# Changing a nanobody against a HigA antidote protein

The target is a bacterial HigA family addiction module antidote protein: MLPKHREPSHPGEILQDILEGAEITQQEAADRMGMPFQRVNSIVRRRRGVTADTALLLSALTKTTPEFWLNVQSTWDLWHALRARGGKVPRIRAIA

The starting nanobody, numbered sequentially like the target, is: EVQLVESGGGLVQAGGSLRLSCVASGITISGDVMAWYRQPPGNERDWVATIYEGNAAYADSVKGRFTVSRDNAKNTLYLQMNSLEPEDTATYYCWDYGAKIWGQGTLVTVSS

The predicted pose of the binder on its target:
Amino acid sequence: MLPKHREPSHPGEILQDILEGAEITQQEAADRMGMPFQRVNSIVRRRRGVTADTALLLSALTKTTPEFWLNVQSTWDLWHALRARGGKVPRIRAIA
Amino acid sequence: EVQLVESGGGLVQAGGSLRLSCVASGITISGDVMAWYRQPPGNERDWVATIYEGNAAYADSVKGRFTVSRDNAKNTLYLQMNSLEPEDTATYYCWDYGAKIWGQGTLVTVSS
């Protein structure tokens, strides 16, 4: 369910909390996942979303599931898509 | 009215256990990423654990001692705390990432 008046959390917020709690730097996370530091940093700073491939890597790193990350990302994406439409669901004649 | 209400805090001896509850009303938490945070006296709020569905991540300081879980039928988030240490003394807060709301907190005091 979309929040009516609040932007949901970006996956980067959750990633930052997890890395800080695990006492792992963004550089070490990047090294373990085989991705550039700038990609991890961009996710943490909310400049890049989590793709399916990134979700696989994040889930392996954090002992979560890819669905964990993808669902957080999808909530963010859906909220922004709805906001771009003025908060209104598209009016389309549905199939029977 | 949307709110999260923590309970189960109290005074416990080192080595003991407590189970905290966070009951949500006005929202359903079963689709949300949920977290526990704690604020030690005189310090900033620290992340403890995050859960989505049946998958959880934990701060290093609590791994192996704390377990987060949820009961969707009761719209409740739990934190089972075992082998408590004096440094676990804090006010514990429930956080809903989806709704971006905090609970009011429940105080846990661990004495030696």

All structures and effects on binding here are a model's plausible estimates, not measurements.

## N55H and K100N

What do N55H in CDR2 and K100N in CDR3 do together? Predicted affinity is far lower. The binder's Asn55 hydrogen-bonds to target Thr65, and its Lys100 grazes target Glu13. The variant cannot be placed reliably, so the cause is unclear, and the starting design stays.

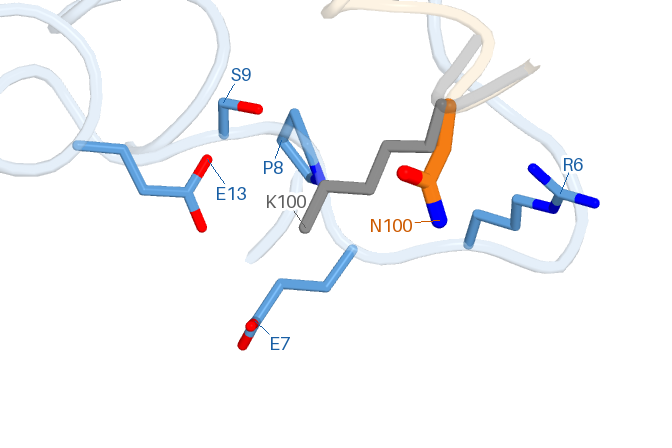
K100N is laid onto the earlier pose near target Arg6 and Glu13, with the old side chain gray, the new orange and target residues blue. These views use one predicted model apiece and draw its polar contacts as dashes; only those that persist from model to model count as bonds in the text.

## N55F and I101L

How does N55F fare with I101L in CDR3? The pair ranks lower. Phe55 cannot make the hydrogen bond to target Thr65 and rests against Glu67 and Asn71 instead. The binder shifts, losing packing on target Phe68 and Ile18. Residue 101 has no lasting contact either way.

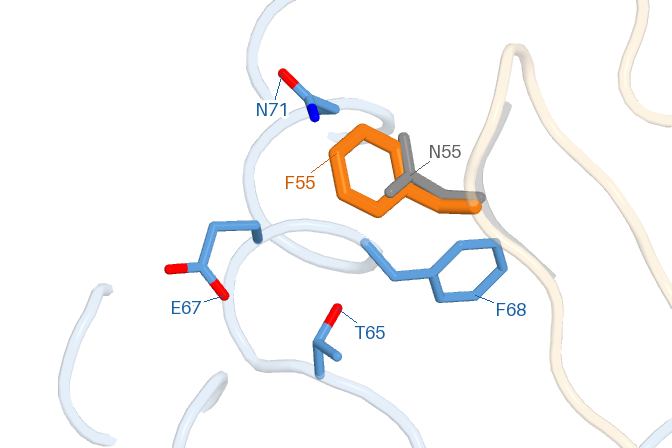
N55F is shown near target Thr65, Glu67 and Asn71, with the old binder overlaid on the new pose.

## G98S

What if G98S adds a side chain in CDR3? Computed binding goes up, making this the current lead. Gly98 only brushes target Pro8, whereas Ser98 packs against Pro8 and Arg6 and hydrogen-bonds to Arg6. That small polar group apparently outweighs a lost backbone hydrogen bond from binder Tyr97 to target Ser9.

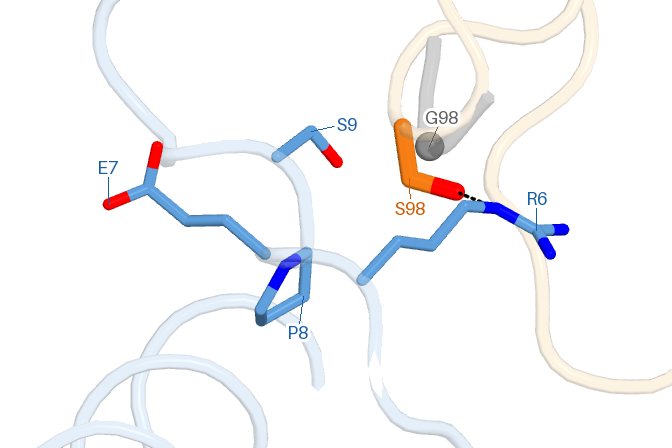
G98S is shown near target Arg6 and Pro8, with the old binder overlaid on the new pose.

## I29W

What follows from I29W in CDR1? The variant is a much poorer predicted binder. Ile29 grazes target Lys4, while Trp29 finds no stable partner. The binder's Thr28, Ser30 and Asp32 all lose their bonds to Lys4, suggesting that the bulky ring disturbs the loop.

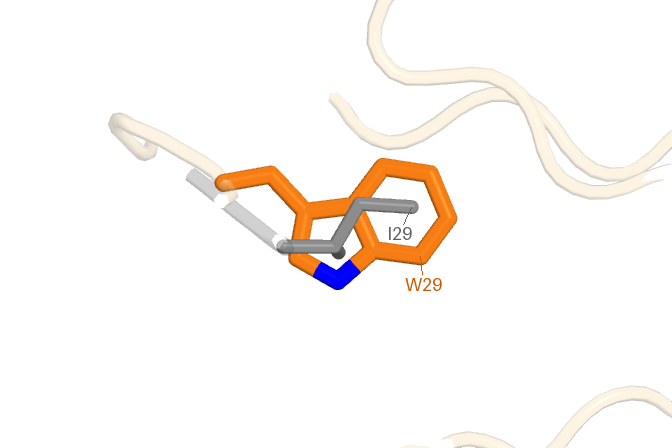
I29W is shown with no target residue close enough to draw.

## S30Y and S98T

Where does S30Y in CDR1 land when paired with S98T? It ranks below the current lead. Tyr30 loses serine's backbone hydrogen bond to target Lys4. Thr98 keeps a hydroxyl but no longer bonds to target Arg6. The pose moves, also breaking binder Asp32's salt bridge to Arg6. Either change could be responsible.

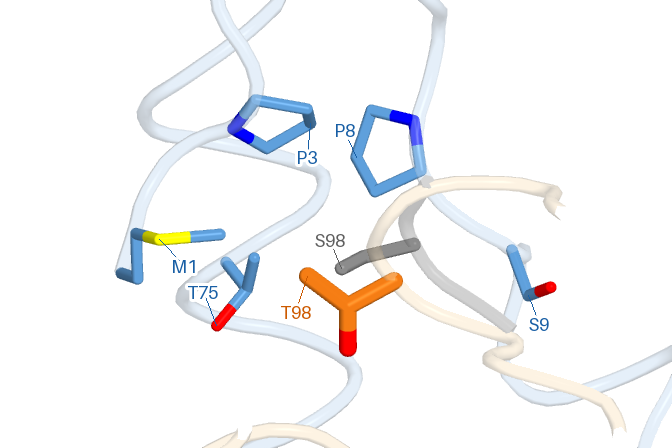
S98T is shown near target Pro8, Ser9 and Thr75, with the old binder overlaid on the new pose.

## E53A

What comes of E53A in CDR2? The design is predicted to bind more weakly. Glutamate and alanine both only skim target Asn71, so local contacts do not explain it. Farther away, binder Val33 gains packing on target Ser9, but CDR1 loses its bonds to Lys4.

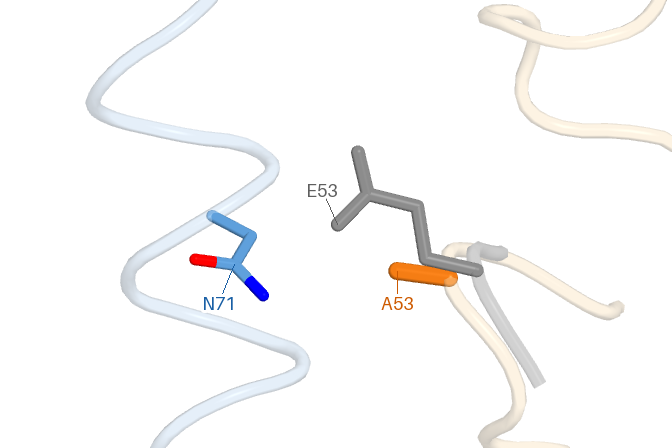
E53A is shown beside target Asn71.

## S30G and V33P

How does CDR1 respond to S30G with V33P? Computed binding goes down. Pro33 packs on target Ile14 as valine does, but Gly30 lets go of target Lys4, as do binder Thr28 and Asp32. The salt bridge from binder Asp96 to target Arg6 also disappears. Glycine and proline both alter backbone flexibility, so either may reshape the loop.

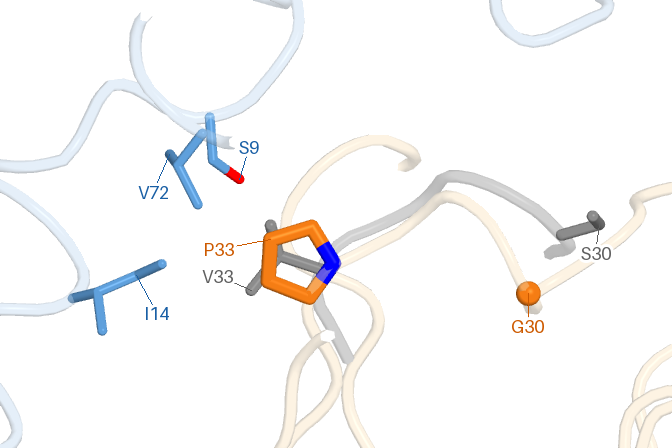
V33P and S30G are shown with target Ser9, Ile14 and Val72.

## T28D and Y52F

What about T28D in CDR1 with Y52F in CDR2? Predicted affinity is higher, and both changes join the current lead. Asp28 keeps the backbone hydrogen bond to target Lys4 and adds one to Arg6; its negative charge plausibly suits this basic stretch. Phe52 gives up tyrosine's hydrogen bond to target Thr75 but still packs on Phe68, Asn71 and Val72. Their separate contributions are unknown.

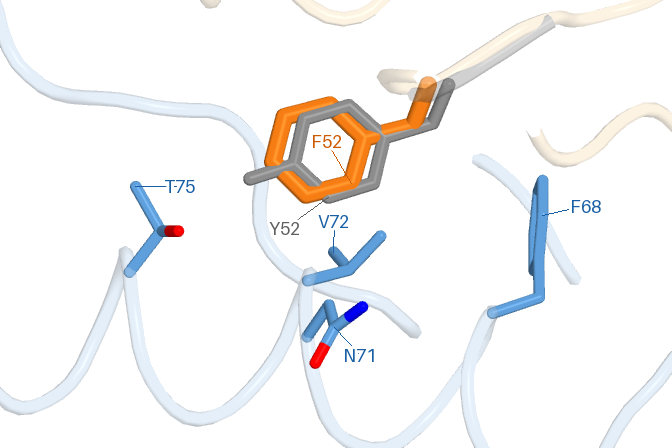
Y52F is shown against target Phe68, Asn71, Val72 and Thr75.

## S30F and S98I

What happens with S30F and S98I? The variant ranks far lower and has no trustworthy pose. In the current lead, Ser30 bonds to target Lys4 through its backbone, and Ser98 bonds to target Arg6 and the backbone of Glu7. Larger hydrophobic groups may fit these polar surroundings badly.

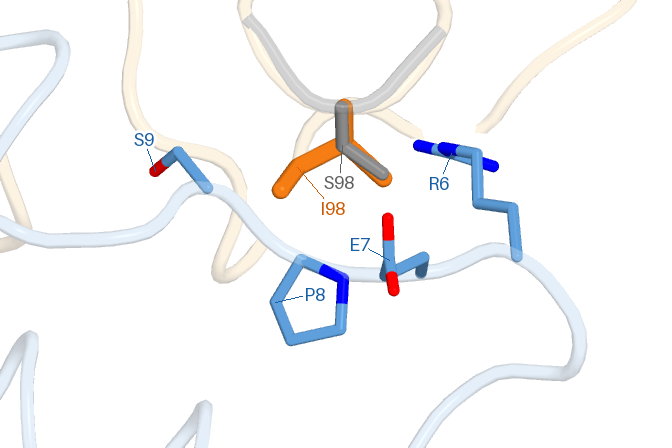
S98I is laid onto the earlier pose near target Arg6, Glu7 and Pro8.

## V33A

What does trimming CDR1 with V33A do? It gives a better predicted binder and is carried forward. Val33 packs on target Ile14, while Ala33 only brushes Ile14 and Ser9. However, binder Phe52 gains packing on target Thr75, and the like-charged Lys63 residues of binder and target ease apart. The smaller side chain may let the surfaces settle differently.

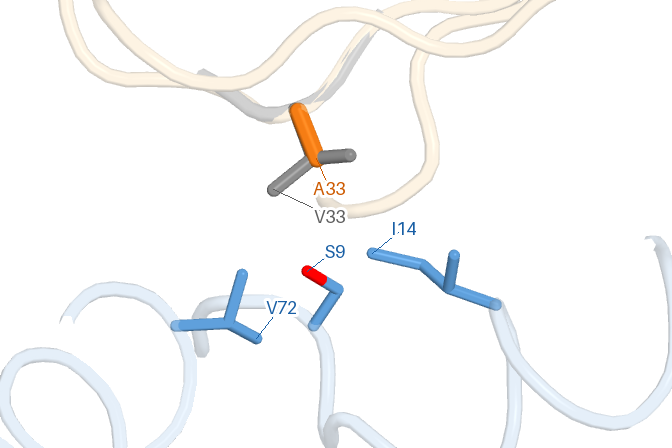
V33A is shown near target Ser9, Ile14 and Val72.

## E53Q

Does removing a charge with E53Q matter? Predicted affinity is about the same, so Glu53 stays. Both side chains lightly touch target Asn71 and Thr75, suggesting that the charge contributes little. Binder Lys63 loses a hydrogen bond to the backbone of target Lys63 at no evident cost.

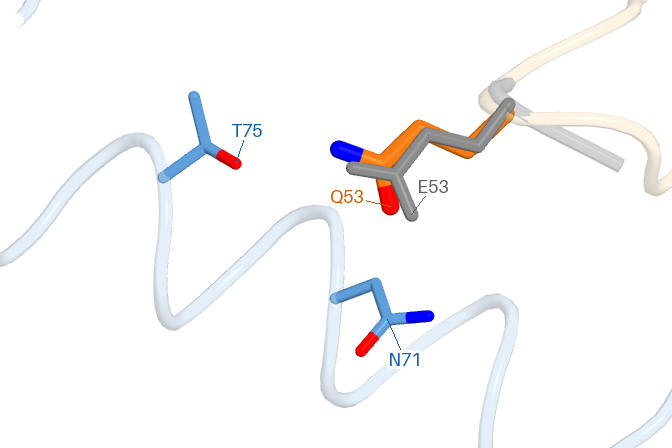
E53Q is shown beside target Asn71 and Thr75.

## G54T

What is the effect of G54T in CDR2? Computed binding is essentially unchanged, and the current lead stands. Neither glycine nor threonine here keeps a contact with the target.

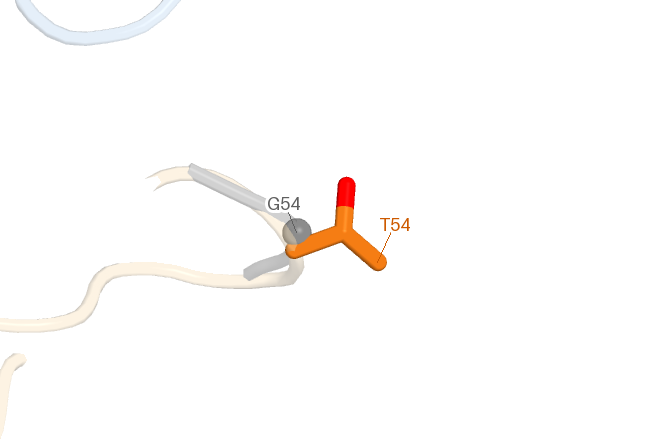
G54T is shown with no target residue close enough to draw.

## D28Y and D32W

How do D28Y and D32W fare in CDR1? The design is predicted to bind much more weakly. Tyr28 packs on target Met1 and keeps the backbone bond to Arg6, but loses the one to Lys4. Trp32 trades salt bridges with target Lys4 and Arg6 for packing on Arg6 and Pro8. Aromatic contact seems a poor substitute for charge pairing here.

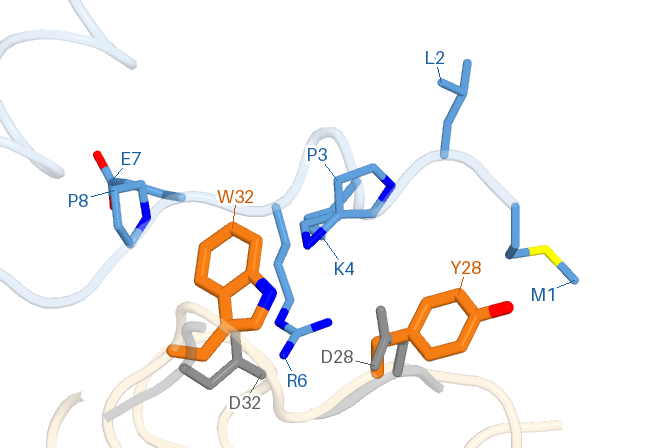
D32W and D28Y are shown along target Met1 to Pro8.

## I27W and Y97K

What results from I27W in CDR1 with Y97K in CDR3? Predicted affinity is far lower. Residue 27 grazes target Arg6 either way. Tyr97 lies across target Ser9, Glu13, Ile14 and Asp17 and hydrogen-bonds to Asp17. Lys97 forms a salt bridge with Asp17 but packs only on Ile14. Binder Asp28, Asp32 and Ser98 also lose their bonds to Arg6, which could stem from either change.

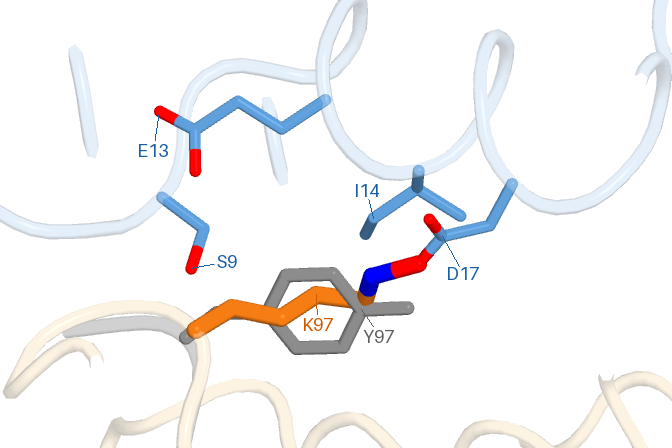
Y97K is shown with target Ser9, Glu13, Ile14 and Asp17.

## F52L and N55E

How do F52L and N55E work together in CDR2? They rank far below the current lead. Leu52 keeps phenylalanine's packing on target Asn71 and Val72 but misses Thr75. Glu55 retains asparagine's contacts with target Thr65 and Phe68 and adds packing on Thr65. These modest differences do not explain so large a drop.

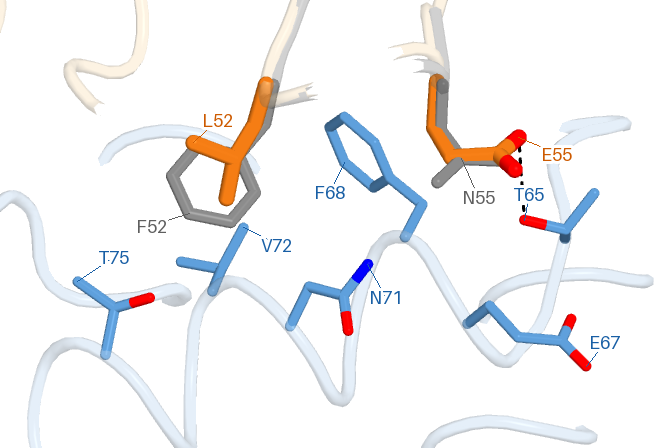
F52L and N55E are shown with target Thr65, Phe68, Asn71, Val72 and Thr75.

## S98L

What does S98L do alone? Computed binding goes down sharply. Leu98 still packs on target Arg6 and Pro8 but cannot make serine's hydrogen bonds to Arg6 and the Glu7 backbone. Binder Ser30 also releases target Lys4. Together with the earlier variants, this suggests the site suits a small hydroxyl-bearing residue.

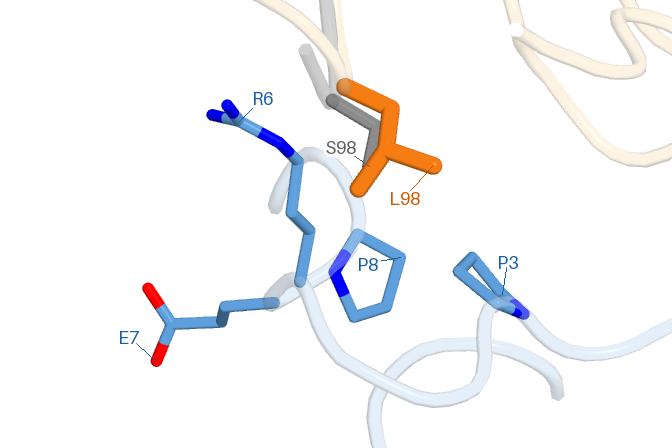
S98L is shown near target Arg6, Glu7 and Pro8.

## A57L

What if A57L enlarges a CDR2 side chain? The result is a poorer predicted binder. Leu57 packs on target Ile18, Thr64 and Phe68, which alanine only brushes, but binder Phe52 loses contact with target Thr75. The extra bulk may prop the surfaces apart.

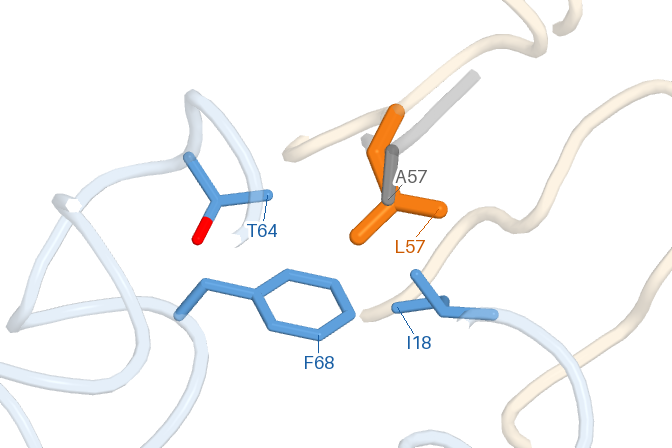
A57L is shown against target Ile18, Thr64 and Phe68.

## G54T and N55E

What happens when G54T accompanies N55E? The design is predicted to bind more tightly and becomes the current lead. Thr54 stays clear of the target. Glu55 keeps asparagine's contacts, adds packing on target Thr65 and gains a hydrogen bond to its backbone, although binder Phe52 leaves target Thr75. Since G54T alone is neutral, the gain probably involves Glu55, perhaps helped by Thr54. It also hints that losing the aromatic ring is what hurts the F52L and N55E pair.

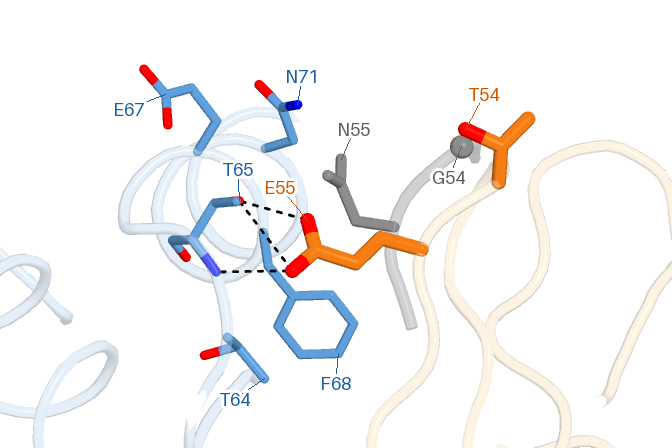
N55E and G54T are shown near target Thr64, Thr65 and Phe68.

## T50V and E55V

How do T50V and E55V in CDR2 compare with the current lead? Predicted affinity is lower. Val50 keeps threonine's packing on target Ile14 and also reaches Phe68. Val55 still touches Phe68 but loses all of glutamate's contacts with target Thr65, a plausible cost, though neither change is tried alone.

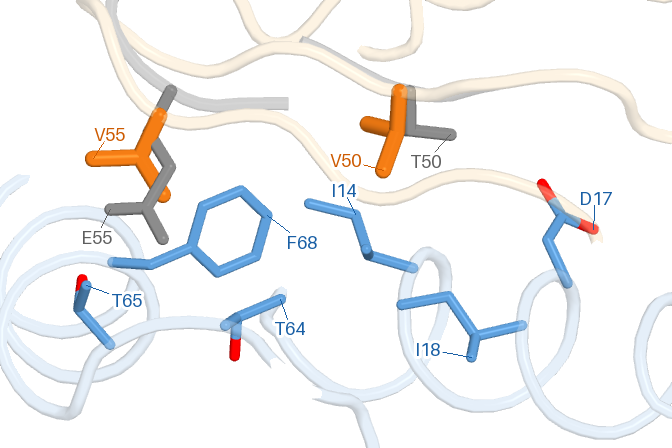
E55V and T50V are shown with target Ile14, Thr65 and Phe68.

## What does this target want from a binder?

The best design carries T28D, V33A, Y52F, G54T, N55E and G98S, and ranks far higher than the start, with a confidently predicted interface.

Its sequence is: EVQLVESGGGLVQAGGSLRLSCVASGIDISGDAMAWYRQPPGNERDWVATIFETEAAYADSVKGRFTVSRDNAKNTLYLQMNSLEPEDTATYYCWDYSAKIWGQGTLVTVSS

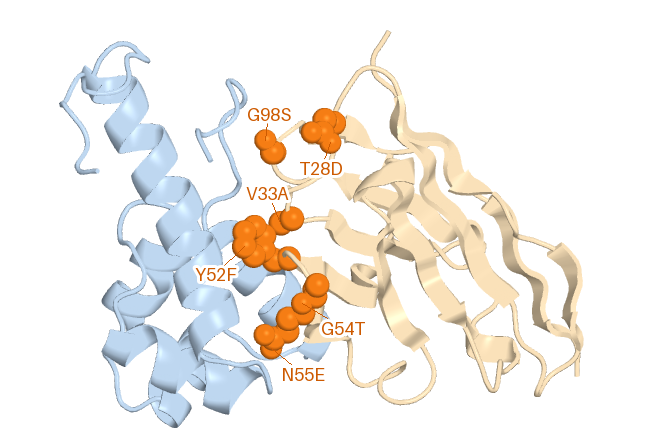
The whole final complex shows the target in pale blue, the binder in pale orange and the changed side chains as orange spheres.

At the target's basic Lys4 and Arg6, the predictions favor acidic and small polar partners: binder Asp32 for salt bridges, Asp28 and Ser30 for backbone hydrogen bonds, and Ser98 for bonds to Arg6 and the Glu7 backbone.

Along the target's helices, they favor aromatic packing with polar anchors. Binder Tyr97 covers Ile14 and bonds to Asp17, while Phe52 lies on Phe68, Asn71 and Val72. Framework Tyr37 and Trp47, never varied, engage Asp17, with Trp47 also covering Ile18. Binder Glu55 hydrogen-bonds to target Thr65, and Lys100 pairs with target Glu13.

The predictions also favor keeping binder positions 33 and 57 small. They argue against bulky aromatics in CDR1, anything larger than serine at 98, and hydrophobic replacements at 55. Added packing repeatedly fails to make up for lost polar bonds, especially those to target Lys4 and Arg6.